# Worked problems in binder design: a nanobody against a glutaredoxin family protein

The target is a glutaredoxin family protein from unclassified Caldilineaceae, and the shown sequence may be one domain of it.

Target sequence: MSGNMQVVLFTKTNCQLCDAIKYELLDLQAEYAFEIHEEFVETDSNAQEDEQPGVPRVHFERDGRVILCLDYPVKQVELRRAVRAEMKDRSGRQP

Starting nanobody sequence: EVQLVESGGGVVQPGGSLRLSCVASRIDVSNHMFAWYRQTPGNQRDWLATIYSSGSTSYADSVKGRFTVSRDNAKNTVYLQMNSLRPEDTALYYCRDKYYSYWGQGTLVTVSS

Predicted complex (target, then binder):
Amino acid sequence: MSGNMQVVLFTKTNCQLCDAIKYELLDLQAEYAFEIHEEFVETDSNAQEDEQPGVPRVHFERDGRVILCLDYPVKQVELRRAVRAEMKDRSGRQP
Amino acid sequence: EVQLVESGGGVVQPGGSLRLSCVASRIDVSNHMFAWYRQTPGNQRDWLATIYSSGSTSYADSVKGRFTVSRDNAKNTVYLQMNSLRPEDTALYYCRDKYYSYWGQGTLVTVSS
Repeated sequence: MSGNMQVVLFTKTNCQLCDAIKYELLDLQAEYAFEIHEEFVETDSNAQEDEQPGVPRVHFERDGRVILCLDYPVKQVELRRAVRAEMKDRSGRQP
Repeated sequence: EVQLVESGGGVVQPGGSLRLSCVASRIDVSNHMFAWYRQTPGNQRDWLATIYSSGSTSYADSVKGRFTVSRDNAKNTVYLQMNSLRPEDTALYYCRDKYYSYWGQGTLVTVSS
């Protein structure tokens, strides 16, 4: 069996929207089995490229592959729907 | 600019061990998410292991129990400890920074039977 789903939250300090998404993921973790990993995006020497992703960004990963990405500006409703859809085979309310 | 340099590859007998290193420049390995992959000729790169900024790790089933990913923040280096090596582990091994998807240039591991 492939490993459990890993949810990666790309975030930054002093970001209210990021914190809201984090807390929503924690609430969902009470209902569904997945791991949450916070990855802080900091401006550093490699950030001189205009490739910094907007935060929050949420990756759903299995076996090292990103199976779904919710990019900034991710909304809490969108996140809830995505988690429920990805976890349906384990604890979904409908077949 | 950001560079990742893998080293530690070489020729080893089946059952042997090697430790690969991935030295990062201009990024802090303690704050980034890194993964190891390998590739054999004519095939896609296979994911092996991930280390998250928290220190948590995850592994592909094919290497779980034999390979360990870790890091040394003081040396700004990510490691892959490979034990109980088999001929099918022969490949070019890469580390990858998952924040910006930077790749290293690879280090060759040959397990000769």

Every structure here, and the direction of every change in binding, was predicted by computation and has not been confirmed by measurement. Residues are numbered sequentially along each chain as shown.

## Design 1: R26N/S53D

Problem: The starting nanobody is the first working design. Two replacements are made together: Arg26 in CDR1 becomes Asn, and Ser53 in CDR2 becomes Asp. One removes a positive charge and the other adds a negative one. How does the pair fare?

Solution: The pair is predicted to be strongly damaging, so the working design is unchanged. Before, the binder's Ser53 hydrogen-bonds to target Glu39 through both side chain and backbone, and its side chain also reaches the backbone of Glu38. Arg26 only grazes Asp44 and Asn46. Afterwards neither new residue can be placed reliably. An acid set beside two glutamates probably suffers charge repulsion, but the pair does not separate the two effects.

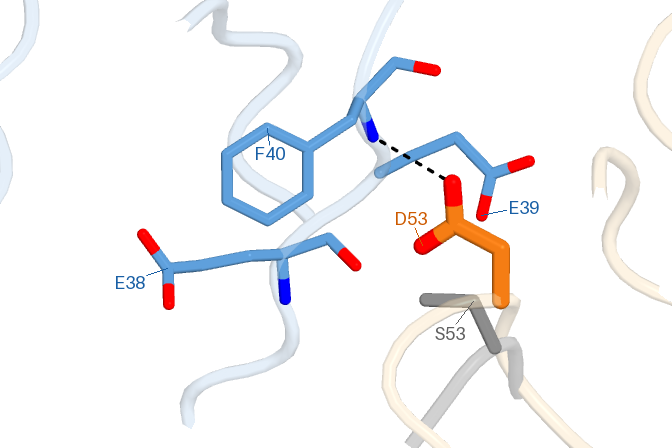
Close-up of S53D, with the old side chain in gray, the new one in orange, and target residues Glu38, Glu39 and Phe40 in blue. In every panel, a dashed line is a polar contact in that particular model; the text follows the consensus of the predictions, so the two can differ.

## Design 2: Y100N

Problem: Tyr100, in CDR3, becomes Asn. A large aromatic side chain gives way to a small polar one. What happens to binding?

Solution: Predicted affinity falls, and Tyr100 stays. In the working design this tyrosine lies against target Gln52, whereas Asn100 keeps no lasting contact with the target. The binder also shifts in its modelled position, and neighboring Tyr99 loses its hydrogen bond to Glu39. The likely reason is size: asparagine is too small to replace the tyrosine's contact surface.

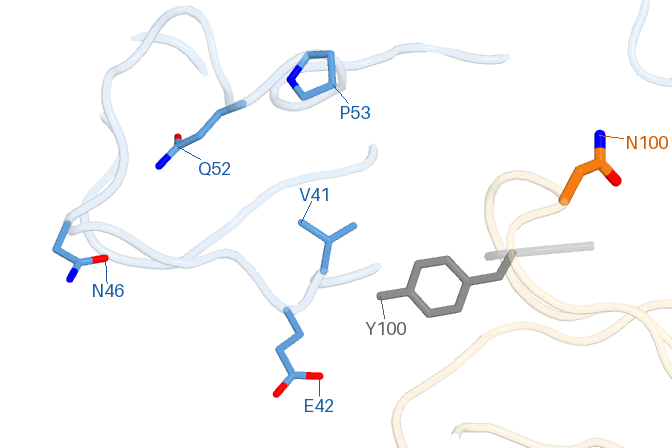
Close-up of Y100N near target residues Val41, Glu42, Asn46, Gln52 and Pro53.

## Design 3: T57I/S58N

Problem: Two neighbors in CDR2 change together. Thr57 becomes Ile, which is more hydrophobic, and Ser58 becomes Asn, which is polar and a little larger. Does the pair help or hurt?

Solution: The pair is superior by the score, and both replacements are carried forward into a new working design. Neither original residue has a steady target contact. Ile57 gains none, while Asn58 lightly touches Gln6. The larger changes are in CDR3: Lys98 gains a hydrogen bond to the backbone of Gly64 and Tyr99 one to the backbone of Pro53, but Tyr99 gives up its contacts with Glu39 and its bond to the backbone of Phe40. These mixed changes do not clearly explain the gain, nor show which replacement matters.

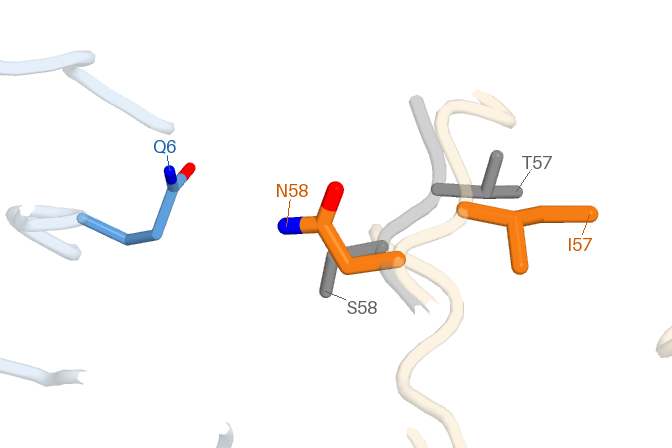
Close-up of T57I/S58N near target residue Gln6.

## Design 4: M33L

Problem: Met33, in CDR1, becomes Leu, another hydrophobic residue of similar size but with a branched side chain. Is this conservative replacement neutral?

Solution: It is not: M33L is predicted to diminish binding, and methionine is kept. Both side chains rest on target Val8 and Glu39, so the direct contacts look alike. The one recorded loss is the hydrogen bond from Ser53 to the backbone of Glu38. The difference in side-chain shape may matter, but the contacts do not settle it.

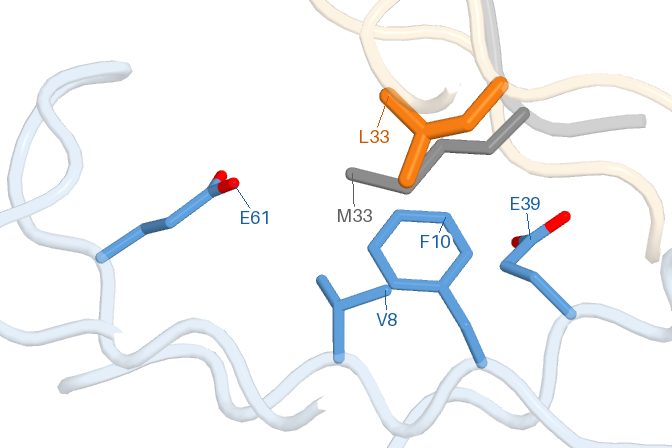
Close-up of M33L near target residues Val8, Phe10, Glu39 and Glu61.

## Design 5: Y52H

Problem: Tyr52, in CDR2, becomes His. The new side chain is still aromatic, but smaller and more polar. Can it take over?

Solution: By the score this design is far inferior, and Tyr52 remains. The tyrosine packs against target His37. Histidine keeps that contact and even adds a hydrogen bond to Glu39, although Ser53 loses its bond to the backbone of Glu38. One more hydrogen bond is evidently no guarantee of a better prediction. The smaller ring may fill the site less well.

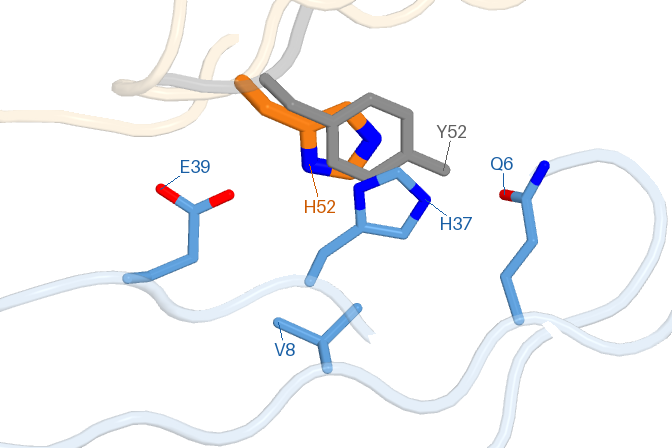
Close-up of Y52H near target residues Gln6, Val8, His37 and Glu39.

## Design 6: S53I

Problem: Ser53, in CDR2, becomes Ile, alone this time. A small polar side chain is exchanged for a bulkier, purely hydrophobic one. What is the effect?

Solution: Predicted affinity falls sharply, and the serine is retained. Ser53 bonds through its side chain to Glu39 and to the backbone of Glu38, with a further bond from its own backbone to Glu39. Ile53 has no dependable modelled placement. Its side chain cannot form hydrogen bonds, which probably accounts for part of the loss.

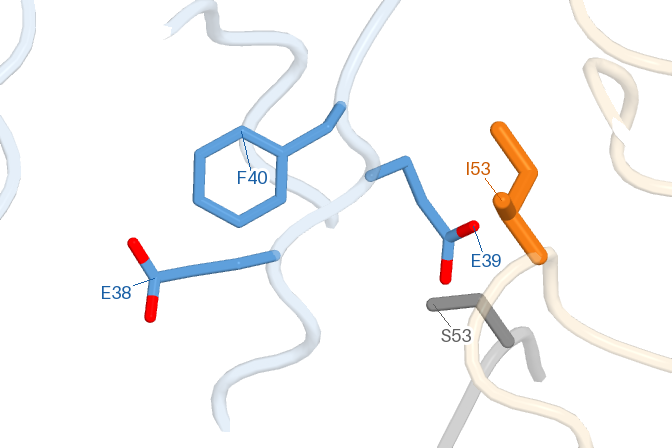
Close-up of S53I near target residues Glu38, Glu39 and Phe40.

## Design 7: S30R

Problem: Ser30, in CDR1, becomes Arg, which is long and positively charged. The target carries many acidic residues. Does the added charge change the prediction?

Solution: The replacement is predicted to be tolerated, with essentially no change, so it is not adopted. Neither Ser30 nor Arg30 holds a steady contact with the target. A charge that finds no partner would be expected to contribute little.

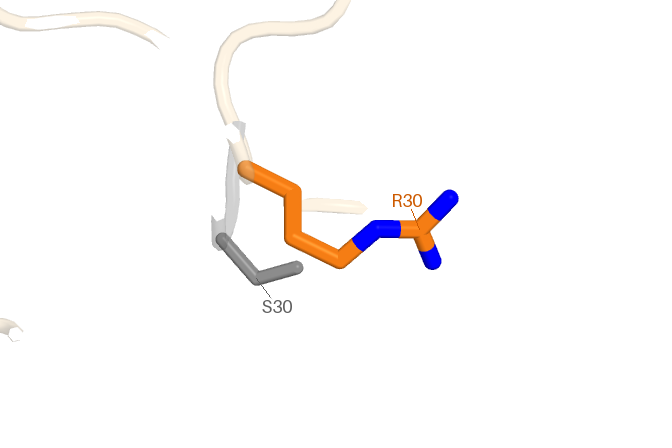
Close-up of S30R, where no target residue is close enough to be drawn.

## Design 8: D28N/N58G

Problem: Asp28 in CDR1 becomes Asn, losing a negative charge, while Asn58 in CDR2 becomes Gly, losing its side chain. Where does the balance fall?

Solution: The score is about level with that of the working design, which stands. Asp28 sits near target Glu42, a like charge, and Asn28 lightly touches Glu42 and Asp44 instead. Gly58 drops the slight contact with Gln6, and Ser53 loses its bond to the backbone of Glu38. Relief of repulsion may offset the losses, but the pair cannot show whether either replacement matters alone.

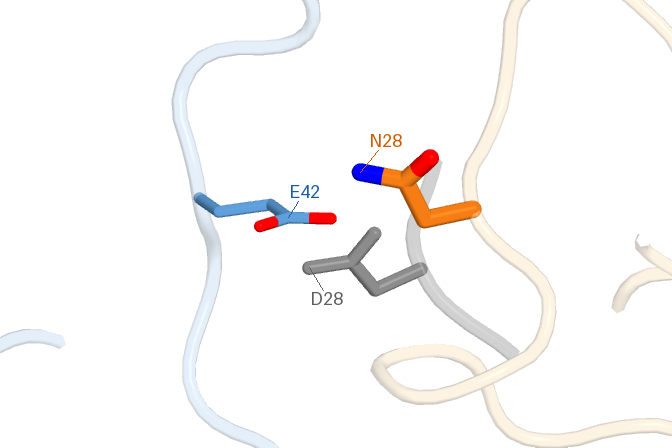
Close-up of D28N near target residue Glu42.

## Design 9: Y99F

Problem: Tyr99, in CDR3, becomes Phe. The aromatic ring stays and only the hydroxyl group goes. How much does that group matter?

Solution: Very little, it seems: Y99F is predicted to be tolerated, though without the gain needed to replace the working design. Tyr99 packs on Phe10, Val41 and Pro53 and bonds to the backbone of Pro53. Phe99 loses that bond but keeps all three packing contacts, adds Val55 and Arg57, and hydrogen-bonds to Arg57 through its backbone. Retained aromatic packing is a plausible reason for the even result.

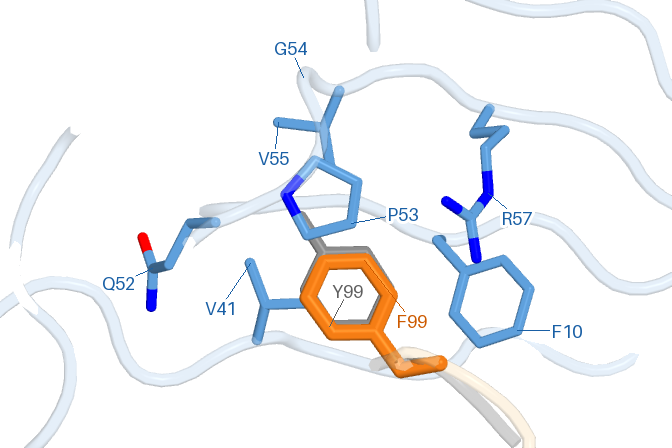
Close-up of Y99F near target residues Phe10, Val41, Gln52, Pro53, Gly54, Val55 and Arg57.

## Design 10: S53K/Y100S

Problem: Ser53 in CDR2 becomes Lys, bringing a positive charge toward an acidic stretch, and Tyr100 in CDR3 becomes Ser, shedding its ring. What does the combination do?

Solution: The combination is predicted to be severely damaging, and neither replacement is kept. Lys53 lies against Glu39 and bonds to the backbone of Phe40, but the serine's bonds to Glu38 and Glu39 are gone. Ser100 has no steady contact where Tyr100 had packed on and bonded to Gln52. The pose shifts too: Tyr52 gains a bond to Glu61, while Tyr37 and Tyr99 lose contacts. Loss of the large ring probably contributes, though the shares cannot be divided.

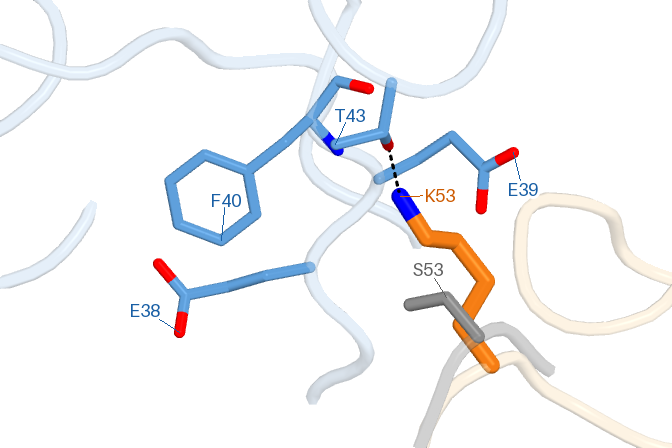
Close-up of S53K near target residues Glu38, Glu39, Phe40 and Thr43.

## Design 11: K98L

Problem: Lys98, in CDR3, becomes Leu. A positive charge is swapped for a hydrophobic side chain. Is the charge needed?

Solution: The prediction says it is, for this design is far inferior by the score and Lys98 stays. The lysine forms a salt bridge with target Glu61 and a hydrogen bond to the backbone of Gly64. Leu98 merely grazes Phe10. Met33 gains packing on Phe10 and Tyr99 regains contact with Glu39, yet these do not compensate. Leaving Glu61 without its opposite charge is the likely cost.

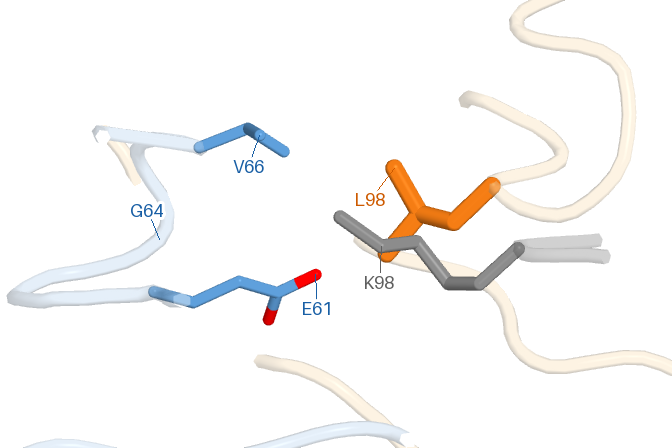
Close-up of K98L near target residues Glu61, Gly64 and Val66.

## Design 12: Y52K

Problem: Tyr52, in CDR2, becomes Lys, which is long and positively charged but not aromatic. Could attraction to an acidic target make up for the ring?

Solution: Not according to the model: Y52K is predicted to diminish binding, and the tyrosine is kept. Lys52 does form a salt bridge with Glu51, but the binder sits in a different pose and the packing on His37 is lost. Here a new charge pair seems a poor substitute for the aromatic ring, although the changed pose limits any residue-by-residue comparison.

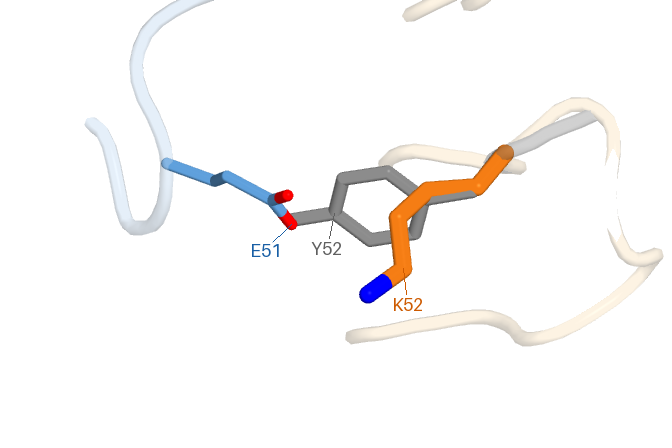
Close-up of Y52K near target residue Glu51, with the old binder laid onto the new pose.

## Design 13: M33F/S53A

Problem: Met33 in CDR1 becomes Phe, a bulkier aromatic residue, and Ser53 in CDR2 becomes Ala, which lacks the hydroxyl group. How does this pair score?

Solution: Far below the working design, which is therefore unchanged; the pair is predicted to be very damaging. Met33 had packed on Val8 and Glu39, and Ser53 had bonded to Glu38 and Glu39. Neither replacement has a trustworthy placement. Alanine's side chain cannot make the serine's hydrogen bonds, a likely part of the loss, but the contribution of Phe33 remains unknown.

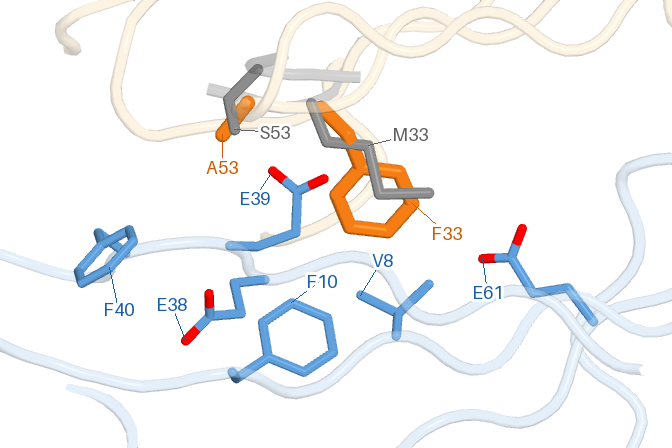
Close-up of M33F/S53A near target residues Val8, Phe10, Glu38, Glu39, Phe40 and Glu61.

## Design 14: N58D

Problem: Asn58, in CDR2, becomes Asp. The size hardly changes, but a negative charge appears. Is the difference noticeable?

Solution: It is: predicted affinity falls, and Asn58 is kept. Both residues touch Gln6 only lightly, so the local contact scarcely changes. Farther away, Tyr100 loses its hydrogen bond to Gln52. The added negative charge may be unwelcome against a target surface rich in glutamates.

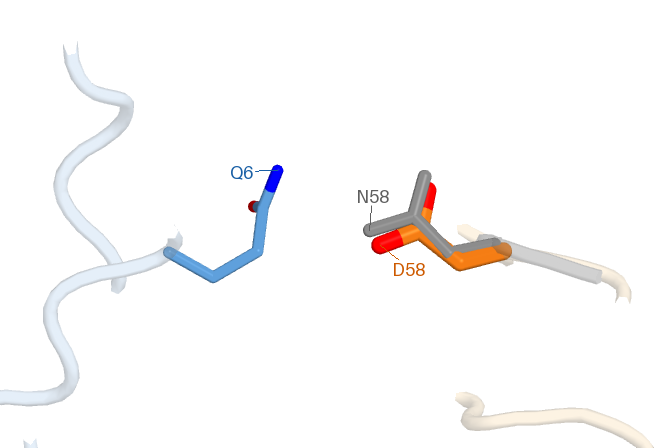
Close-up of N58D near target residue Gln6.

## Design 15: Y52D

Problem: Tyr52, in CDR2, becomes Asp, which is small and negatively charged. What follows?

Solution: The replacement is predicted to be heavily damaging, leaving Tyr52 in place. Its packing on His37 has no reliable successor, since Asp52 cannot be positioned with confidence. The loss of the large ring is a probable cause, and a negative charge near Glu39 may add to it.

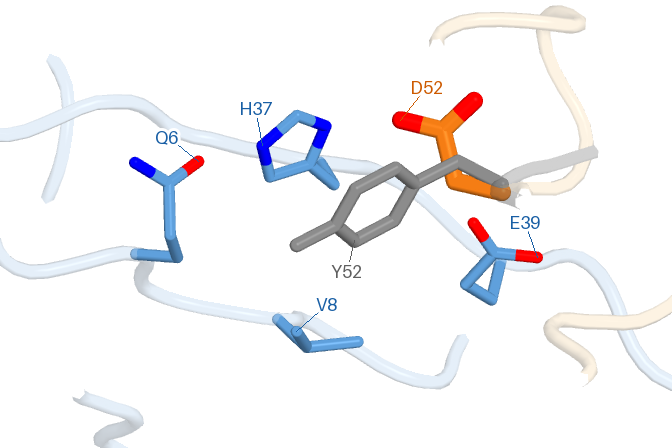
Close-up of Y52D, laid onto the earlier design's pose, near target residues Gln6, Val8, His37 and Glu39.

## Design 16: Y52N

Problem: Tyr52 now becomes Asn, which is small and polar but uncharged. Does removing the charge from the question alter the answer?

Solution: Binding is again predicted to drop by a large margin, and the tyrosine stays. Asn52 hydrogen-bonds to Glu51, but in a different pose and without the packing on His37. One polar contact probably does not replace the surface of a large aromatic side chain.

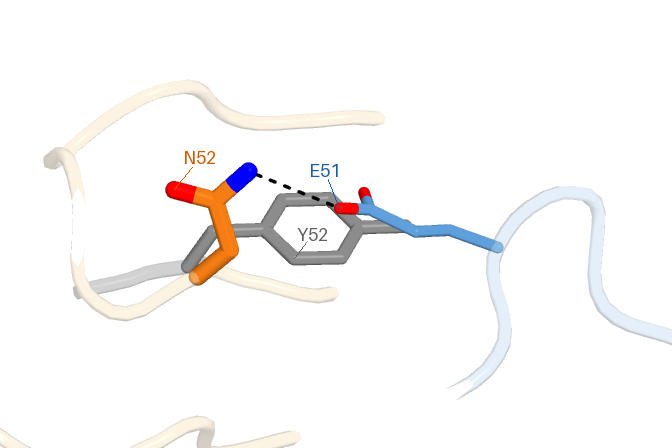
Close-up of Y52N near target residue Glu51, with the old binder laid onto the new pose.

## Design 17: Y52S

Problem: Tyr52 becomes Ser, which keeps a hydroxyl group but has no ring. Is the hydroxyl enough?

Solution: It is not; the design is far inferior by the score, and Tyr52 is retained. The packing on His37 disappears, and Ser52 has no dependable placement. As with the other replacements here, losing the large aromatic surface is the simplest inference.

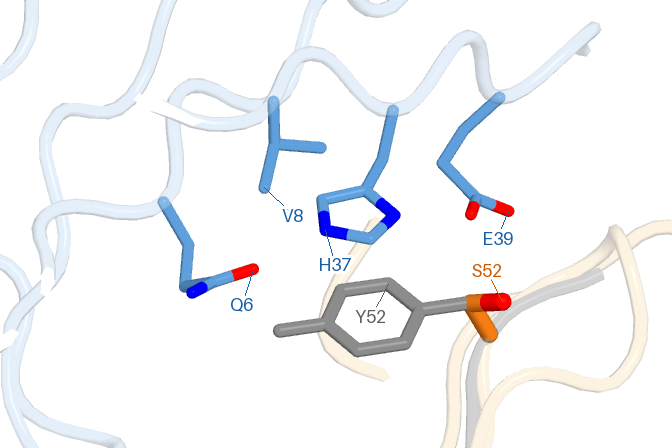
Close-up of Y52S, laid onto the earlier design's pose, near target residues Gln6, Val8, His37 and Glu39.

## Design 18: S101Q

Problem: Ser101, in CDR3, becomes Gln, a longer side chain that is also polar and uncharged. Does the extra reach matter?

Solution: S101Q is predicted to be advantageous and joins T57I/S58N in the working design. Ser101 has no steady target contact, while Gln101 lightly touches His59. Meanwhile Tyr99 loses its bond to the backbone of Pro53, and Tyr100 its bond to Gln52. The added length may help, but these contacts do not fully explain the gain.

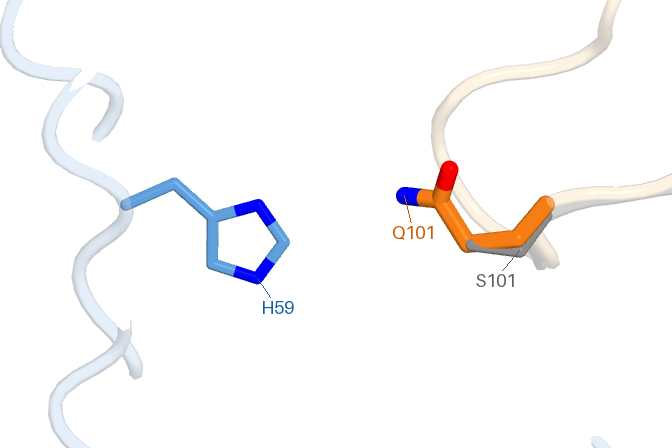
Close-up of S101Q near target residue His59.

## The final design

The best design overall carries T57I, S58N and S101Q, and is predicted to be far superior to the starting nanobody. Its modelled interface is held with moderate confidence.

Final nanobody sequence: EVQLVESGGGVVQPGGSLRLSCVASRIDVSNHMFAWYRQTPGNQRDWLATIYSSGSINYADSVKGRFTVSRDNAKNTVYLQMNSLRPEDTALYYCRDKYYQYWGQGTLVTVSS

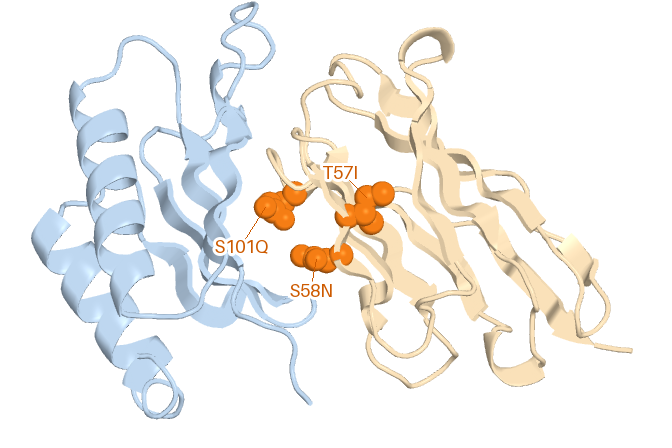
The whole final complex, with the target in pale blue, the binder in pale orange, and the side chains that differ from the start as orange spheres.

## What this target wants from a binder

The predictions favor a large aromatic residue at binder position 52, where tyrosine packs on target His37. His, Lys, Asp, Asn and Ser all score worse, even when they gain a polar contact. Position 100 also favors tyrosine, which packs around Gln52: asparagine alone is worse, and serine fails in a pair. At position 99 the aromatic ring appears to matter more than the hydroxyl, since phenylalanine is tolerated.

Position 98 favors a positive charge to pair with Glu61. Extra positive charge is not a general remedy, however: Arg30 finds no partner, and Lys52 scores worse despite its salt bridge.

Position 53 favors a small polar serine that can bond to Glu38 and Glu39. Isoleucine alone is strongly disfavored, while Asp, Lys and Ala fail only in pairs, so their separate effects are less certain. Position 33 favors methionine over leucine, with phenylalanine untested on its own.

At position 58, asparagine is preferable to aspartate. Around so many target glutamates, new negative charge is best avoided. Gln101 is favored over serine, while the separate value of Ile57 remains open.